# Recognition of a Vibrio CBS domain-containing protein by a minibinder

The starting design was a helical minibinder of 70 residues, modelled against a CBS domain-containing protein from Vibrio. All structures and binding outcomes described here were computed, and none was measured.

Target sequence: MVMYNTSLAMGNRLPAAHSIQTEMDNNFICVGASLSVEAVIAILRSSSLTDKRLNLIFISGDAGEYLGFVYLSKVVVSQMNIIMKDIMHKSDIAISALMDKVQARKLLLDSHLPMIPIIDTRNRVIGAYSI

Starting binder sequence: SLFEEIEKLLEEIRVKGKPSWDEVKKVAKKYLKELKEQGLSSEEIKERFQEFVDIMVRIFLELEKERKKQ

Predicted structure:
Amino acid sequence: MVMYNTSLAMGNRLPAAHSIQTEMDNNFICVGASLSVEAVIAILRSSSLTDKRLNLIFISGDAGEYLGFVYLSKVVVSQMNIIMKDIMHKSDIAISALMDKVQARKLLLDSHLPMIPIIDTRNRVIGAYSI
Amino acid sequence: SLFEEIEKLLEEIRVKGKPSWDEVKKVAKKYLKELKEQGLSSEEIKERFQEFVDIMVRIFLELEKERKKQ
């Protein structure tokens, strides 16, 4: 005899309460690794920058996967034809979208970076985290 | 002085509606050179330079956008 009991668990809370997703934002810029300095400058000129952090620009590969970052100051002083891949800092320091807030804060602080990306399961940048 | 170079760049934006990025680069490089002459640690130089560039670029792009709205 097989009986299914469907019951409503009164403690059925959404698990996202401790997730970094509640603190992530989209105040970042992410550009492809093959873009030139000139192309990045054009993006900055055409973008709304009111709520963006500009000191650190995230760099992605052809599939959108996070590869590293570049400081805006490095972009500004580089020649127009130079490619992001050639001047970026390679990094895999990133926060999983499901990482809890305590772990995410510790990772940011230990990185000594002003912000780090929040990535999905395909390693694509979906947000940023800074304090 | 660095302030005179910044004022020159701001006037260029007011006249032309956007900065020449060669001039933005010159201002940034001049500031970096002046920082290196102050006897600061490499980390202090990096931090101040990054902060200056962020502020400078934001100001110049905001002014560019204000002129386009006219």

The binder presented its second and third helices to the target. From helix 2, W21 lay against target I41 and M80, while K25 and K29 reached target V77. Along helix 3, K46 and Q50 met target Y71, and F49, V53 and V57 covered target L72, S73, V76 and V77. Farther along, binder R58 hydrogen-bonded to the backbone of target L49 and K52, L61 rested on target L44 and L49, and E64 formed a salt bridge with target R45.

Each trial altered the baseline, meaning the best design up to that point.

## Trial 1: positions 21 and 29

Changing W to E at position 21 and K to M at position 29 produced a large predicted loss. In the baseline, W21 had covered target I41 and M80, and K29 had rested on target V77, but the variant could not be placed reliably. A carboxylate is a poor substitute for an indole against nonpolar side chains, though either change could have contributed. Neither was kept.

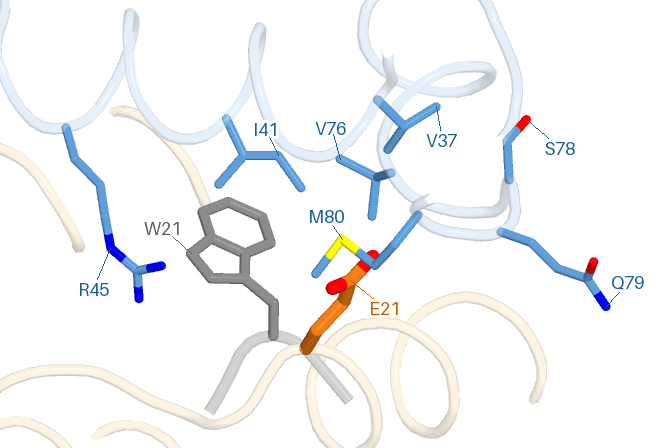
W to E at position 21 is overlaid on the baseline pose near target I41 and M80, with the old side chain gray, the new one orange and target residues blue. These views use one predicted model apiece and draw its polar contacts as dashes; the text counts only contacts that most of the models share.

## Trial 2: positions 21 and 25

With W to D at position 21 and K to Y at position 25, predicted binding was weaker, and the baseline stood. No dependable arrangement of the complex emerged. Aspartate removed the ring that had covered target I41 and M80, while tyrosine replaced a lysine that had touched target V77 and hydrogen-bonded to the backbone of target S78. Lost nonpolar cover was a plausible cause, but the two effects could not be separated.

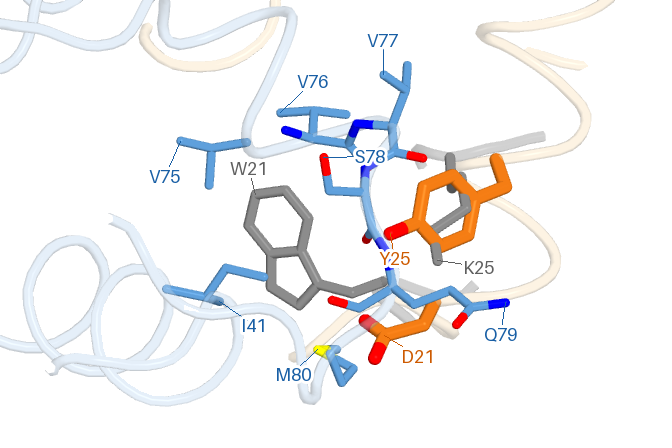
W to D at position 21 and K to Y at position 25 are overlaid on the baseline pose near target I41, V77, S78 and M80.

## Trial 3: position 50

The change of Q to N at position 50 was computed to be favorable. Asparagine kept the contact with target Y71 and added a hydrogen bond to target S73, suggesting that the shorter side chain placed its amide better. Elsewhere, binder P19 lost a backbone hydrogen bond to target R45, and K25 came away from target V77. This design became the baseline.

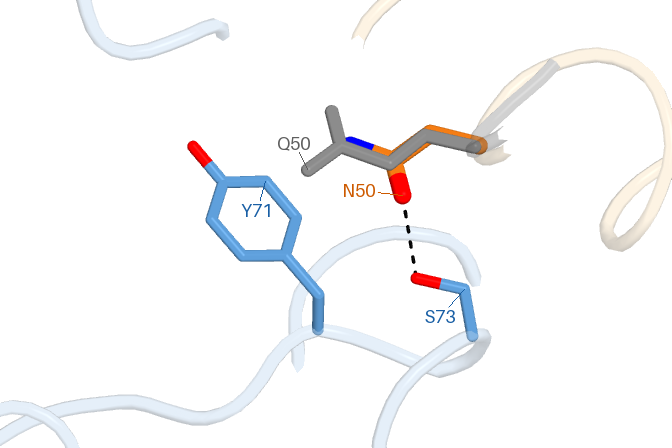
Q to N at position 50 is shown with target Y71 and S73.

## Trial 4: position 53

Predicted affinity was lower after V to A at position 53. Valine had fitted against target L72, S73 and V76, whereas alanine reached only S73. Its lone methyl group was probably too small to cover the nonpolar neighbors, and a contact gained between binder W21 and target M80 did not make up the difference. Valine was retained.

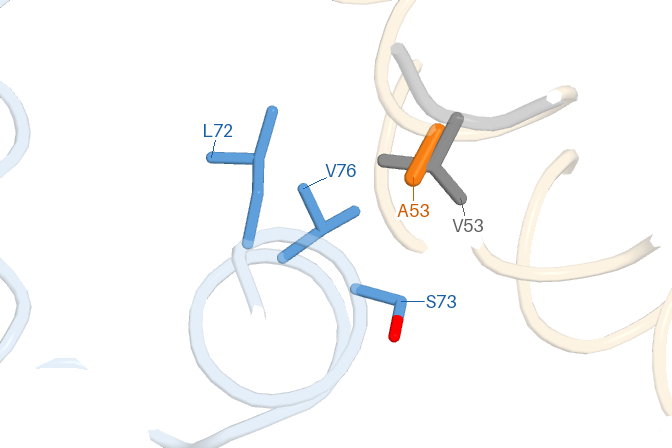
V to A at position 53 is shown with target L72, S73 and V76.

## Trial 5: positions 29 and 61

Together, K to L at position 29 and L to Q at position 61 were expected to hurt greatly, and both were discarded. In the baseline, K29 lay on target V77, and L61 now leaned on target R45. The variant's position on the target was uncertain. A polar amide may suit the hydrocarbon stem of an arginine less well than leucine does, although this pair could not establish which change mattered.

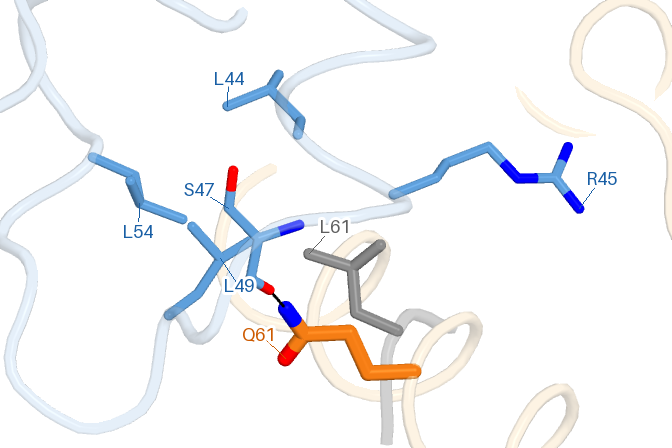
L to Q at position 61 is shown with target L44, R45 and L49.

## Trial 6: position 28

A to K at position 28 made predicted binding much weaker. Alanine had only grazed target V76 and V77, yet with lysine there was no reliable model of the complex. The likely explanation was that a long, charged side chain found neither room nor a partner beside these valines. Alanine stayed.

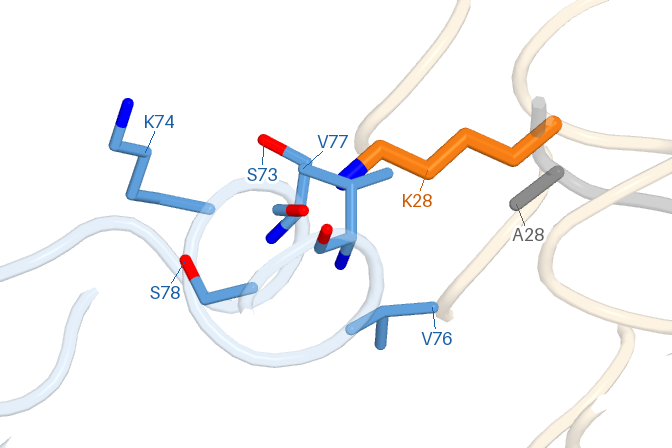
A to K at position 28 is overlaid on the baseline pose near target V76 and V77.

## Trial 7: position 54

Changing D to Q at position 54 brought a predicted gain. The binder's aspartate had lain against target N55, and glutamine instead settled on the target's L54. Removing a charge and adding a methylene group plausibly made this position a better neighbor for leucine. Q54 joined N50 in the baseline.

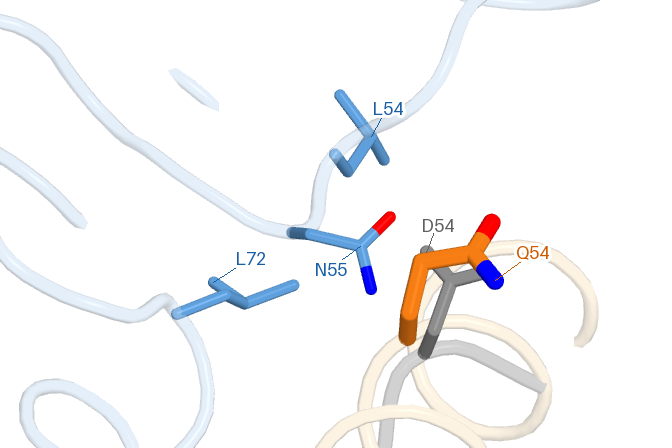
D to Q at binder position 54 is shown with target L54, N55 and L72.

## Trial 8: position 61

L to A at position 61 was computed to be strongly unfavorable. Leucine had rested against target R45, and trimming it to a methyl group left no trustworthy binding geometry. Because this change came alone, it pointed directly to the importance of L61, probably as nonpolar bulk against the arginine's stem. The baseline kept its leucine.

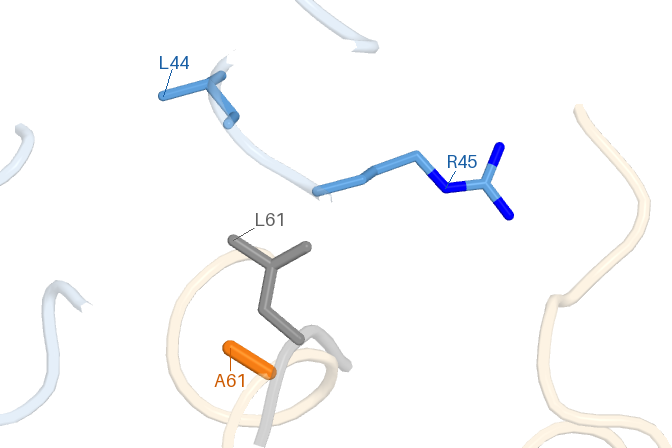
L to A at position 61 is overlaid on the baseline pose near target L44 and R45.

## Trial 9: positions 61 and 64

Predicted affinity was far lower with L to N at position 61 and E to D at position 64. Both original residues had engaged target R45, leucine through packing and glutamate through a salt bridge, and the variant could not be positioned with confidence. Aspartate preserved the charge but shortened its reach. Since replacing L61 alone had already been costly, the result said little about aspartate itself. Both changes were dropped.

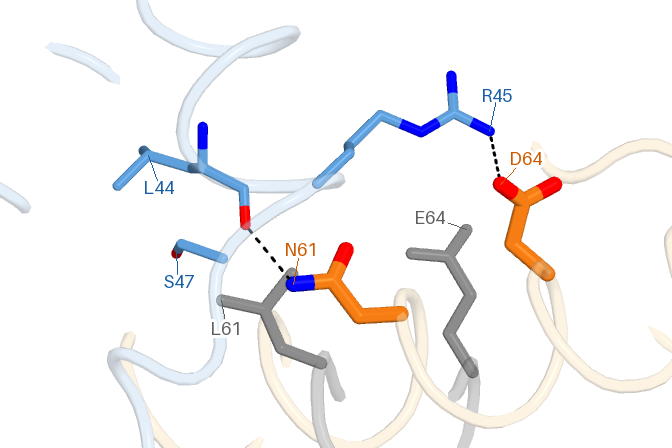
L to N at position 61 and E to D at position 64 are shown with target L44, R45 and S47.

## Trial 10: positions 29 and 50

A large predicted loss followed K to F at position 29 and N to I at position 50, so the baseline was unchanged. The modelled placement became unreliable. Isoleucine could not supply the hydrogen bond that N50 had made to target S73, and phenylalanine put a rigid ring where flexible K29 had met target V77. Either could have been responsible.

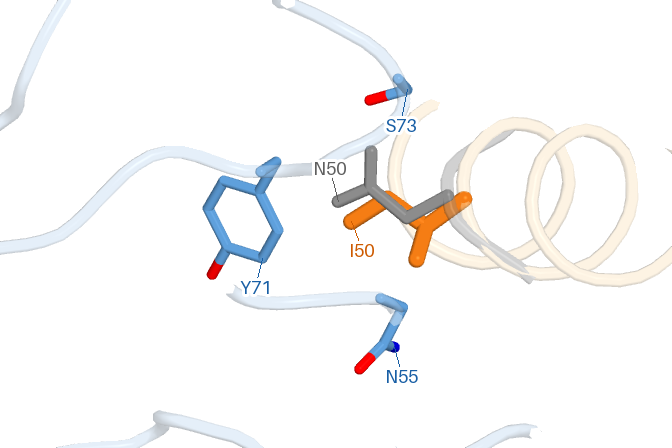
N to I at position 50 is shown with target N55, Y71 and S73.

## Trial 11: position 21

The change of W to Y at position 21 was expected to hurt severely and was not kept. Tryptophan spanned target I41 and V76 in this baseline, while the tyrosine variant found no well-defined seat. An aromatic ring alone was apparently not enough. The breadth of the indole seemed important, which was consistent with the losses in the earlier pairs that placed an acid here.

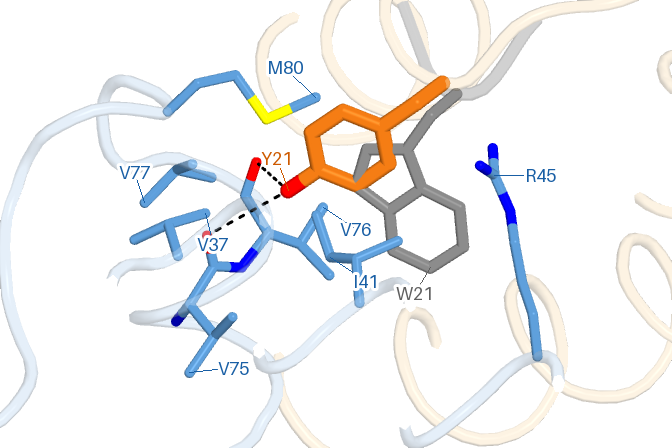
W to Y at position 21 is overlaid on the baseline structure's site, shown with target I41, V76 and M80.

## Trial 12: position 25

K to G at position 25 left predicted binding about the same. By this stage lysine only brushed target V76, S78 and Q79, and glycine remained in faint contact with V76. Losing the whole side chain at little cost suggested that it had contributed little. With no clear advantage, glycine was not adopted.

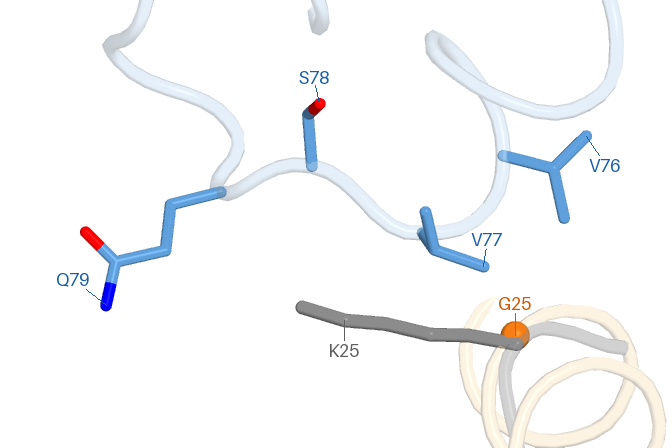
K to G at position 25 is shown with target V76, S78 and Q79.

## Trial 13: position 49

After F to L at position 49, predicted binding was far weaker. Phenylalanine had lain across target S73 and V77, and the leucine variant gave no convincing complex. Both residues are hydrophobic, so the size and flat face of the ring probably mattered on this stretch of target helix. F49 remained.

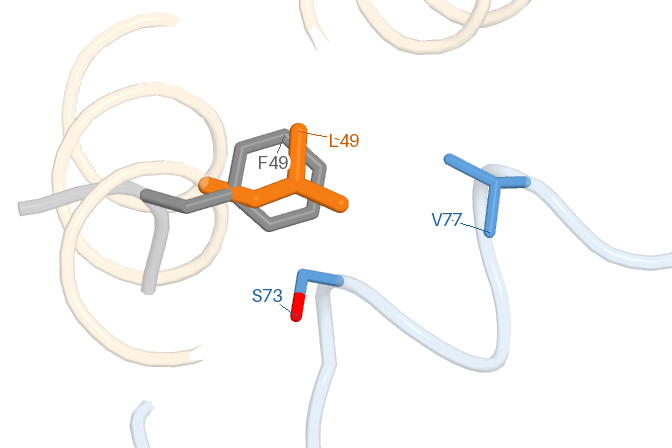
F to L at position 49 is shown with target S73 and V77.

## Trial 14: position 62

Changing E to K at position 62 made no appreciable difference to predicted affinity. Glutamate had been in marginal contact with target T50, and lysine had no consistent target partner. Tolerance of a charge reversal fitted a position at the edge of the interface. The baseline was left as it was.

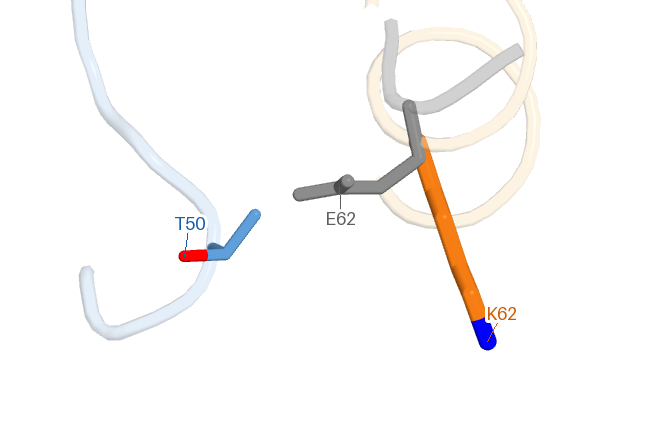
E to K at position 62 is shown with target T50.

## Trial 15: positions 25 and 54

With K to S at position 25 and Q to V at position 54, predicted affinity was higher. Where lysine had only skimmed the surface, serine hydrogen-bonded to the backbone of target V76. Valine kept glutamine's contact with target L54 and also reached target N55. A short hydroxyl group and a compact nonpolar side chain each seemed suited to their surroundings, but neither could be credited separately. Both entered the baseline.

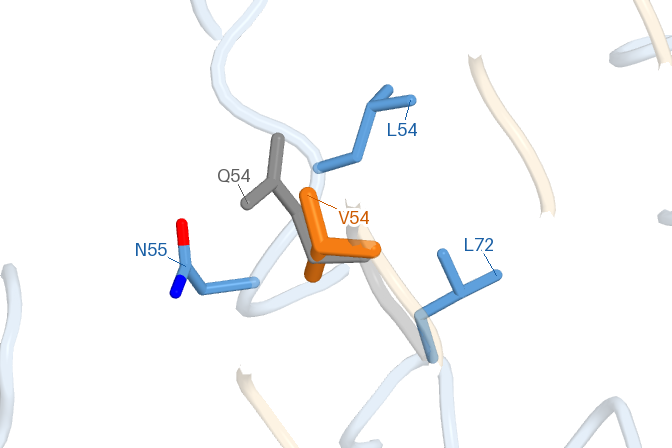
Q to V at binder position 54 is shown with target L54, N55 and L72.

## Trial 16: position 57

V to Y at position 57 led to a large predicted loss. Valine had rested on target L72. Tyrosine kept that contact, extended to target L44 and L54, and hydrogen-bonded to the backbone of target R45. Its neighbors shifted, however. Binder V54 and R58 both left target L54, and R58 lost its hydrogen bond to the backbone of target K52 while picking up target T50. The bulky ring may have displaced interactions worth more than those it made, and valine was kept.

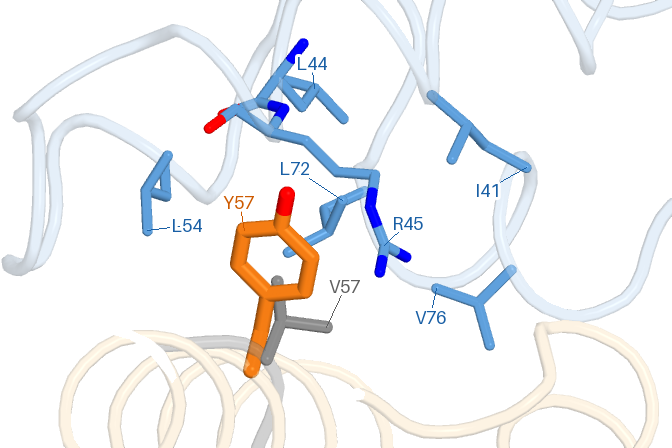
V to Y at position 57 is shown with target L44, R45, L54 and L72.

## The resulting design

The best design came from trial 15. It differed from the start by K to S at position 25, Q to N at position 50 and D to V at position 54. Its predicted binding was much stronger than that of the starting design, and its interface was modelled with confidence.

Final binder sequence: SLFEEIEKLLEEIRVKGKPSWDEVSKVAKKYLKELKEQGLSSEEIKERFNEFVVIMVRIFLELEKERKKQ

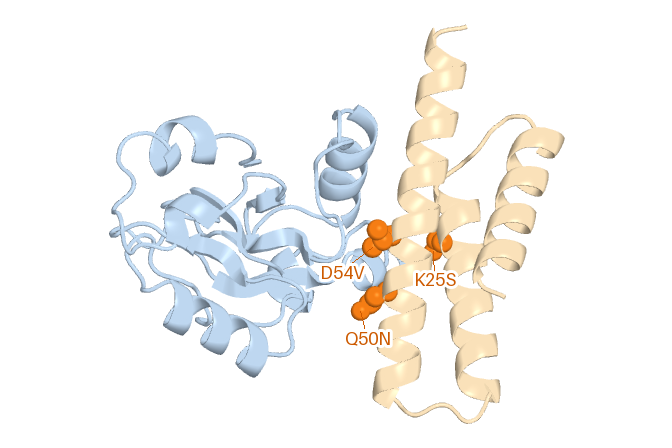
The final complex is shown with the target pale blue, the binder pale orange and the side chains that differ from the start as orange spheres.

## What the predictions favored

The predictions favored closely fitted nonpolar side chains on the binder: tryptophan at 21 over target I41 and V76, phenylalanine at 49 over target S73 and V77, valines at 53 and 57 against target L72, and leucine at 61 against target R45. Position 54 did better with an uncharged residue beside target L54.

Among polar contacts, asparagine at 50 was favored for reaching target S73, while serine at 25, bonded to the backbone of target V76, was supported only together with V54. Binder R58 held the target backbone at L49 and K52, E64 paired with target R45, and K29 lay on target V77, but none was changed in isolation.

The changes to avoid, by these predictions, were smaller side chains at binder positions 21, 49, 53 and 61, a long charged one at 28, and a bulky ring at 57, even one that made new contacts.